The target was a DUF2190 domain-containing protein.

Target sequence: MFTIASRAIGAVEPFCYLPGGEGLVPGAAAALTGGKLTAATATTRPTHILIGPARPDGLYPAMPVLPTTVFETKANATVADTLVGSAVTLNEAGDGVTATTASGVFRILATDGQDGGGTVRGCFI

Starting antibody Fv, numbered sequentially along each chain (H: heavy, L: light; target residues are unprefixed): VH: EVQLVESGGGLVQPGGSLRLSCAASGFTFSDYYMHWVRQAPGKGLEWVAYILPFVGDTSYADSVKGRFTISADTSKNTAYLQMNSLRAEDTAVYYCARSPLKTQGTADYWGQGTLVTVSS VL: DIQMTQSPSSLSASVGDRVTITCRASQSIYKKLAWYQQKPGKAPKLLIYSASKLQSGVPSRFSGSRSGTDFTLTISSLQPEDFATYYCQQNKFNTFTFGQGTKVEIK

Here is the predicted structure of the unmutated complex.
Amino acid sequence: MFTIASRAIGAVEPFCYLPGGEGLVPGAAAALTGGKLTAATATTRPTHILIGPARPDGLYPAMPVLPTTVFETKANATVADTLVGSAVTLNEAGDGVTATTASGVFRILATDGQDGGGTVRGCFI
Amino acid sequence: EVQLVESGGGLVQPGGSLRLSCAASGFTFSDYYMHWVRQAPGKGLEWVAYILPFVGDTSYADSVKGRFTISADTSKNTAYLQMNSLRAEDTAVYYCARSPLKTQGTADYWGQGTLVTVSS
Amino acid sequence: DIQMTQSPSSLSASVGDRVTITCRASQSIYKKLAWYQQKPGKAPKLLIYSASKLQSGVPSRFSGSRSGTDFTLTISSLQPEDFATYYCQQNKFNTFTFGQGTKVEIK
């Protein structure tokens, strides 16, 4: 699950309600394509993060991804110190990250140092 | 050569304000966390704040939240500490330090410090 | 917040002595711990990062170790230039917390 760790001083967090396809879960990354949110794949540069479930009218609360927003999420593998500064891919569900750097979309800025998949902080590129 | 040069220290009354500067050179400023760490006379080190200038990520020690603001100007490679509502316990040498992204929070270079004295 | 408890607060030693300084973290910080040396009137100098990794240019008589939340700085044979104050520092997610410091003095 992607949650906000920090953001630019003085900014109000913008979000809006958008129509979405199948497979959208709270805290997961999504791309706005053709006016509709779709789940991000491992290498998709997301446009939004889902911040809650769909309303009864089918619209999802979604926060735009800004390059200056620092997110916190879980990794599914050890993110070695040597990967800090590099971009990694999203996990299969789009609600966390891998330690894979080929076609990475999430730049690692900090780790908690846990082996086997800990908490990381970063920003989308 | 890496350099960090603090300036802006001085004598100030309780309740006053002061702005510290940390001019950085010899490295890619956006690749580093910038920290302020202070040391009261005869006391230990106390972390004050950090900024990652690239994204504007900031954090503060509880003792200074709401009174101090860290900022950076990437065009000048300079970090700042705006200190408001100063108290006698803020009297210290204020060090600027950098921390590489890859080593995360290890301050590998420190400036020489600037003295702030808060006294009636 | 993470608290760092450093001990002893001071010690006296002779040149050639083996010196051990300890820090305990109030919660798990994994390997996110650094050790610094500070001489009077000077800025701190990084000795050890990631609990046990020696910073470039630091003599090999300095070493760091970790057992759970307990961390140790060891100076295997104290030299005259090693009389200083030493600080541990946790750096999980770049929010620093320092130990209280250990002053190493000439016996």

All structures and changes in binding came from computation, not measurement.

## Variant 1

The first variant carried H:L52F + H:F54M + L:Y30P + L:F93D. H:L52 had contacted L109, H:F54 had grazed R107, and L:Y30 had lain along D112–Q114. L:F93 had covered A110, T111, D112, T119 and R121. The variant ranked far worse than the start and could not be placed reliably. Replacing a broad hydrophobic contact with a carboxylate near D112 may have contributed.

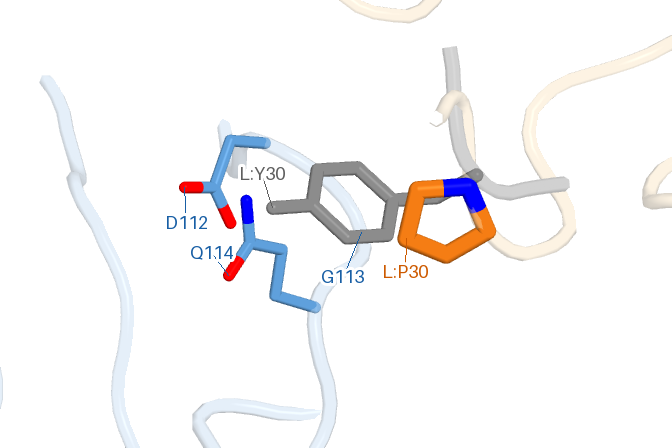
L:Y30P beside D112, G113 and Q114, with the old side chain gray, the new orange and target residues blue. Dashes in these pictures mark polar contacts in a single prediction; the text counts only contacts that most of the models share.

## Variant 2

In H:Y50F + H:K102R, the original tyrosine had no persistent target contact, and the lysine only brushed D81, T82 and V84. The modelled interaction got weaker. Neither position changed its contacts, and H:F54 settled against R107, leaving the decline unexplained.

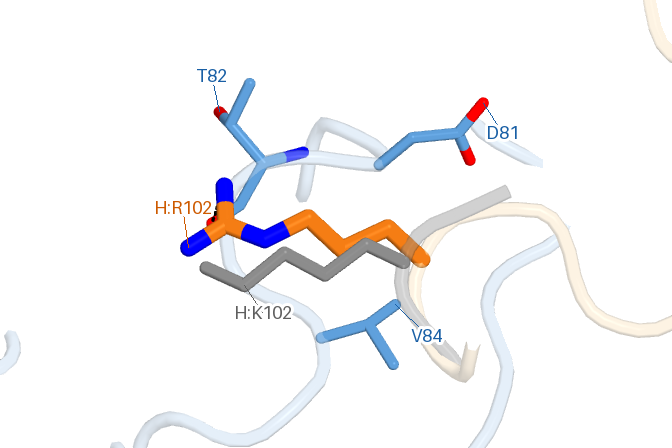
H:K102R near D81, T82 and V84.

## Variant 3

L:K32I + L:F93E altered the phenylalanine again, along with a lysine that had formed a salt bridge to D81 and a hydrogen bond to T111. Binding was predicted to be severely impaired, and no dependable pose emerged. Removing a positive charge while adding a negative one probably suited the region around D81 and D112 poorly.

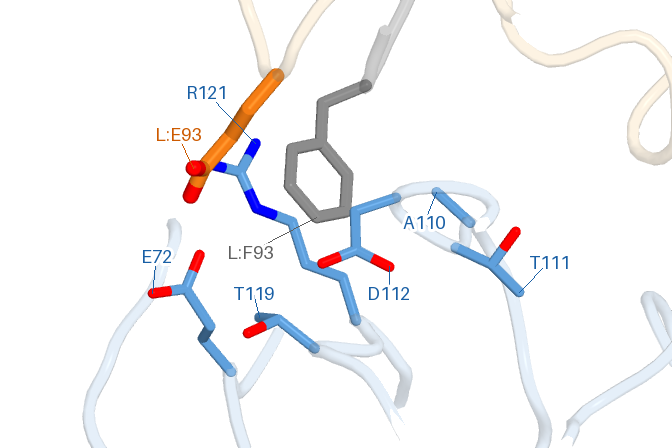
L:F93E, overlaid on the earlier design's pose, near A110–D112, T119 and R121.

## Variant 4

H:Y33W + H:K102R + H:A107G + L:F93L changed the broadly contacting L:F93 and three peripheral residues. H:Y33 had skimmed L109 and A110, H:K102 had brushed the target, and H:A107 had no steady contact. This variant ranked better and became the current lead. H:W33 packed against A110, while L:L93 kept the phenylalanine's partners and added a backbone-to-backbone hydrogen bond with T111. The smaller leucine may have fitted these strands more closely, although no mutation could be credited alone.

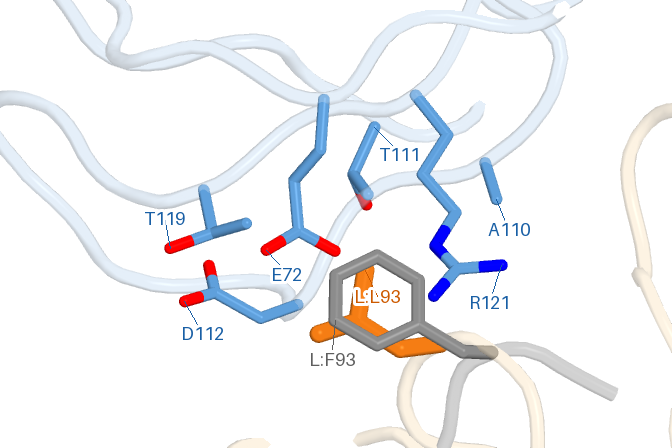
L:F93L against A110–D112, T119 and R121.

## Variant 5

L:K92R + L:L93F changed a lysine resting on D112 and the leucine just introduced. The modelled interaction became much weaker. L:R92 formed a salt bridge with D112 and L:F93 reached V120, but the backbone bond to T111 disappeared. The added bulk possibly disturbed the loop's fit.

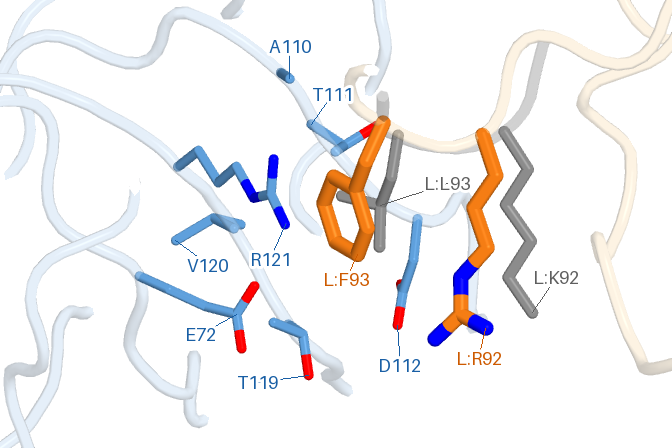
L:L93F + L:K92R near T111, D112, V120 and R121.

## Variant 6

L:K32R + L:N94L replaced the salt-bridge partner of D81 and an asparagine lying against R121. The ranking was essentially unchanged, and the current lead was retained. L:R32 preserved the bridge and bonded to the T111 backbone, while L:L94 contacted A110. Either basic residue appeared able to serve D81.

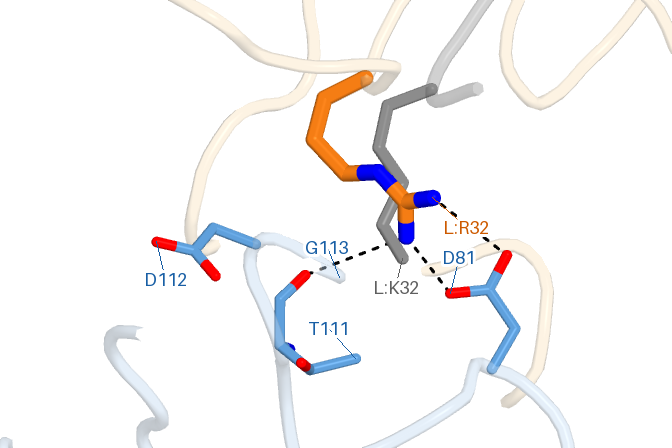
L:K32R beside D81, T111 and D112.

## Variant 7

Next came H:F54W + H:G56Y + H:Q104Y + L:L93W. H:F54 and H:G56 had grazed R107 and R7, respectively. H:Q104 had touched A110 and hydrogen-bonded to the T111 backbone, which L:L93 also engaged. The variant ranked far worse, with no trustworthy binding mode. Four larger aromatic side chains may have overcrowded the interface.

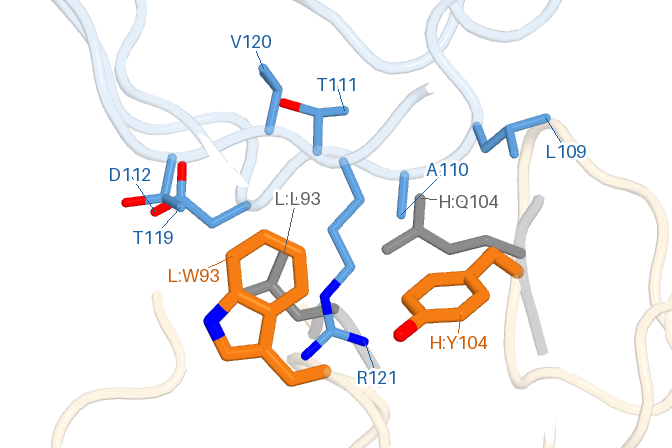
L:L93W + H:Q104Y near L109–D112 and T119–R121.

## Variant 8

H:G56W + H:Q104F revisited the glycine near R7 and the glutamine at A110 and T111. Predicted binding fell sharply, and the complex was again uncertain. Either ring might have been too large, or the loop might have needed glycine's flexibility.

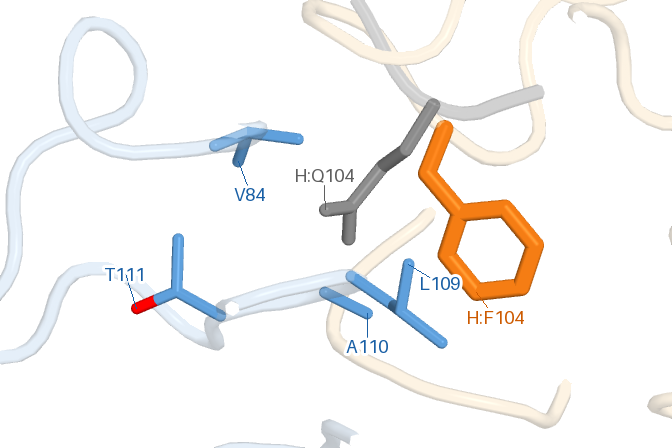
H:Q104F near V84, L109, A110 and T111.

## Variant 9

H:Q104Y + L:K92Y exchanged the same glutamine and the lysine on D112. The pair was predicted to impair binding. H:Y104 kept the A110 contact without the T111 bond, and L:Y92 hydrogen-bonded to D112. Losing a positive charge beside that aspartate, or crowding at H:104, could have been responsible.

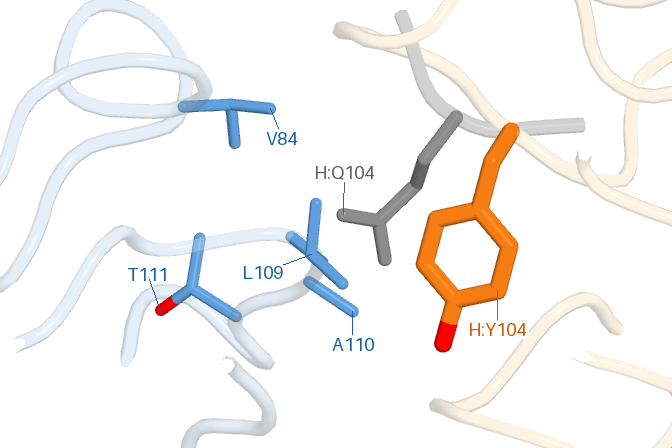
H:Q104Y beside V84, L109, A110 and T111.

## Variant 10

Both mutations in H:Y50F + L:N94S lay near R121, which the tyrosine now skimmed and the asparagine packed against. The modelled interaction got stronger, making this the current lead. H:F50 packed on R121, L:S94 hydrogen-bonded to E72 and R121, and the H:T58 backbone bonded to S6 and R121. These gains apparently outweighed the loss of H:Q104's bond to T111. Since H:Y50F had featured in the weaker variant 2, any benefit from it probably depended on its neighbors.

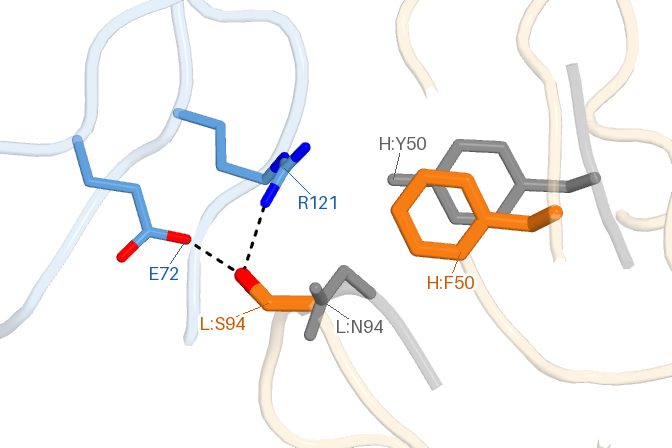
L:N94S + H:Y50F around E72 and R121.

## Variant 11

In H:T103E + L:Y30T, the original threonine had no lasting contact, while the tyrosine lay along G113–D115 and hydrogen-bonded to D115. This combination was predicted to improve binding and was carried forward. L:T30 bonded to the D112 backbone and touched Q114, suggesting that a short polar residue suited this loop. H:E103 sat near the like-charged D81, so its contacts offered no explanation for the gain.

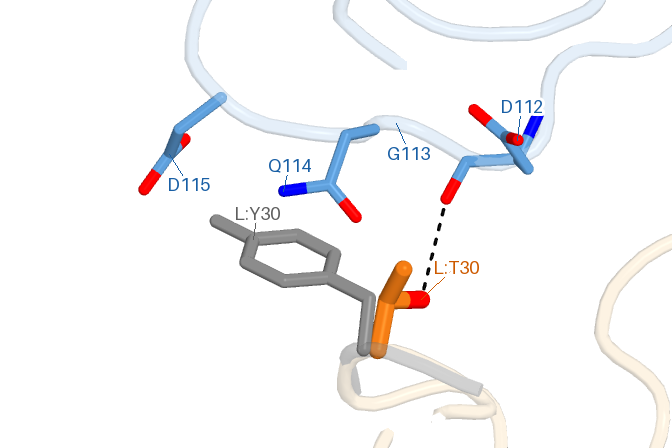
L:Y30T beside D112, G113, Q114 and D115.

## Variant 12

H:F50Y + H:R102Q + L:L93F + L:S94N changed three residues contacting R121, plus an arginine that now packed on D81, T82 and V84 and bonded to the T82 backbone. The result ranked far below the current lead. H:Y50 hydrogen-bonded to R121 and L:F93 added D112, but L:N94 lacked serine's hydrogen bonds and H:Q102 retained only V84. Weakening two polar sites together probably accounted for the drop.

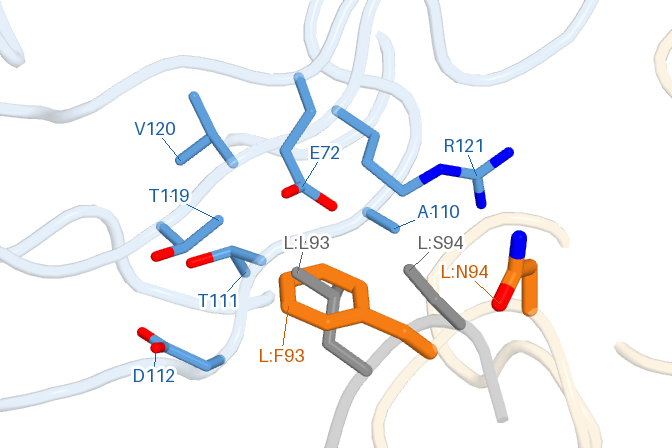
L:L93F + L:S94N near E72, T111, D112 and R121.

## Variant 13

The mutations were H:F50Y + H:L52P + H:D57T + L:K92R. H:F50 had rested on R121, H:L52 had grazed L109, and L:K92 had touched D112. H:D57 had bonded to S6, contacted V70 and L109, and formed a salt bridge with R121. The modelled interaction weakened greatly and the pose shifted. L:R92 bridged to D112, but H:Y50 and H:P52 had no steady contacts and H:T57 merely packed on S6 and R7. Losing the heavy chain's hold on R121 was a plausible cause.

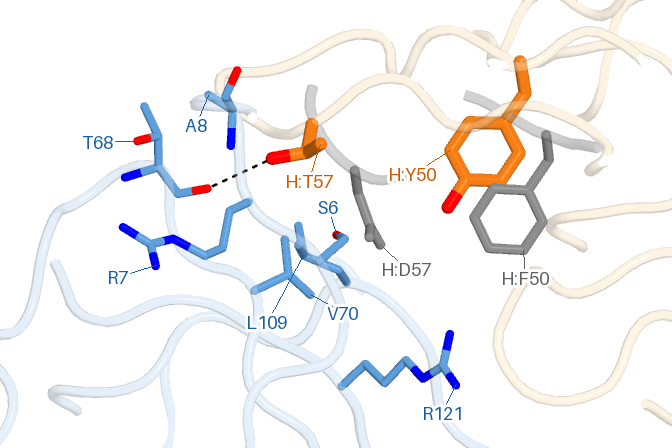
H:D57T + H:F50Y near S6, R7, V70 and R121.

## Variant 14

H:S59P + L:L93W replaced a serine at the edge of R121 and the leucine spanning A110, T111, T119 and R121. The variant ranked far worse and had no reliable placement. Tryptophan may have been too large, as in variant 7, although proline could also have distorted the backbone.

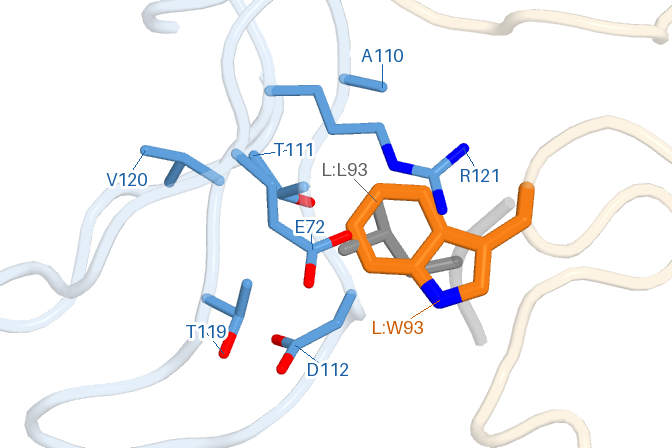
L:L93W near A110, T111, T119 and R121.

## Variant 15

H:D57L + H:L101I + H:E103T + L:L93F changed the aspartate paired with R121, a leucine grazing V84 and L109, the glutamate near D81, and the strand-contacting leucine. A large loss of binding was predicted. H:L57 packed on A5, S6 and V70 without polar bonds, H:I101 remained marginal, H:T103 made no steady contact, and L:F93 added D112 and V120. Extra packing apparently could not replace the R121 salt bridge.

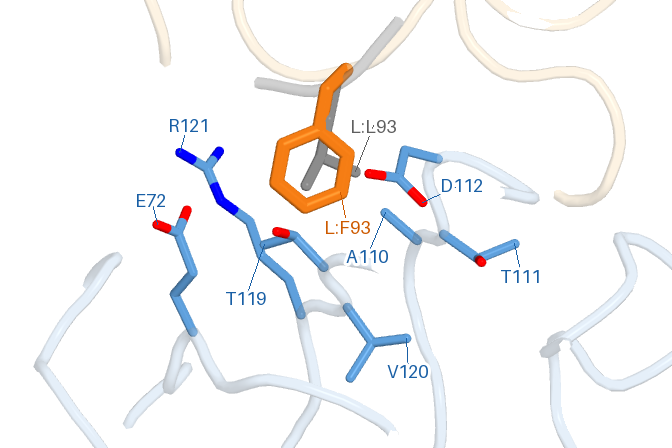
L:L93F against A110–D112 and T119–R121.

## Variant 16

In H:S59D + L:T30D, the serine had only brushed R121, whereas the threonine had bonded to the D112 backbone and touched Q114. The modelled interaction got far weaker. H:D59 gained a salt bridge with R121, but L:D30 lost threonine's contacts and approached D115. That loss and the repulsion probably outweighed the new bridge.

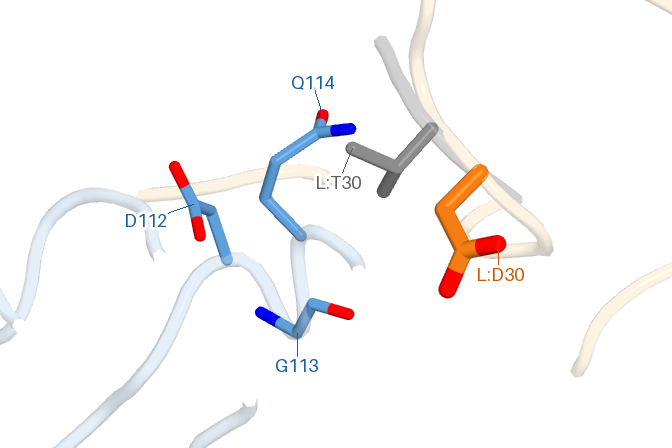
L:T30D beside D112, G113 and Q114.

## The resulting design

Variant 11 was the best overall, ranking far better than the start with a confidently predicted interface. It carried H:Y33W + H:Y50F + H:K102R + H:T103E + H:A107G + L:Y30T + L:F93L + L:N94S.

Final sequence: VH: EVQLVESGGGLVQPGGSLRLSCAASGFTFSDYWMHWVRQAPGKGLEWVAFILPFVGDTSYADSVKGRFTISADTSKNTAYLQMNSLRAEDTAVYYCARSPLREQGTGDYWGQGTLVTVSS VL: DIQMTQSPSSLSASVGDRVTITCRASQSITKKLAWYQQKPGKAPKLLIYSASKLQSGVPSRFSGSRSGTDFTLTISSLQPEDFATYYCQQNKLSTFTFGQGTKVEIK

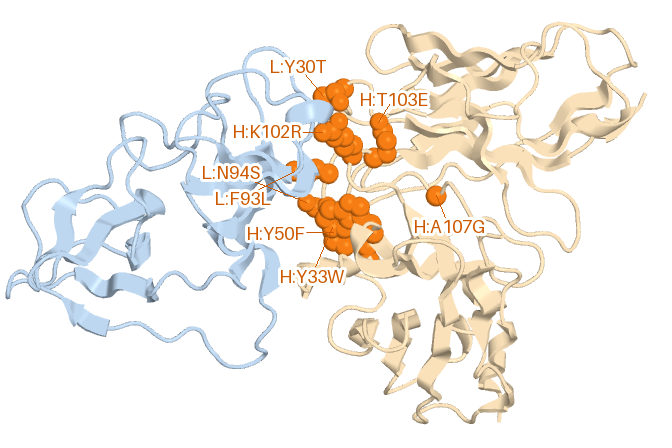
The final complex, with the target pale blue, the binder pale orange and mutated side chains as orange spheres.

The predictions favored surrounding R121 with an aspartate at H:57, a phenylalanine at H:50 and a serine at L:94 that also reached E72. On the neighboring strands, they favored leucine at L:93 across A110, T111 and T119, with H:W33 and H:V55 against L109. The acidic region suited a basic residue at L:32 for D81, arginine at H:102 along D81, T82 and V84, lysine at L:92 for D112, and a short, neutral threonine at L:30.

Although mutations were always tested in combination, the predictions argued against acids at L:30 or L:93, aromatics at H:56 or H:104, enlarging L:L93, and removing the charge at H:57. A new salt bridge did not compensate when the existing fit was disturbed.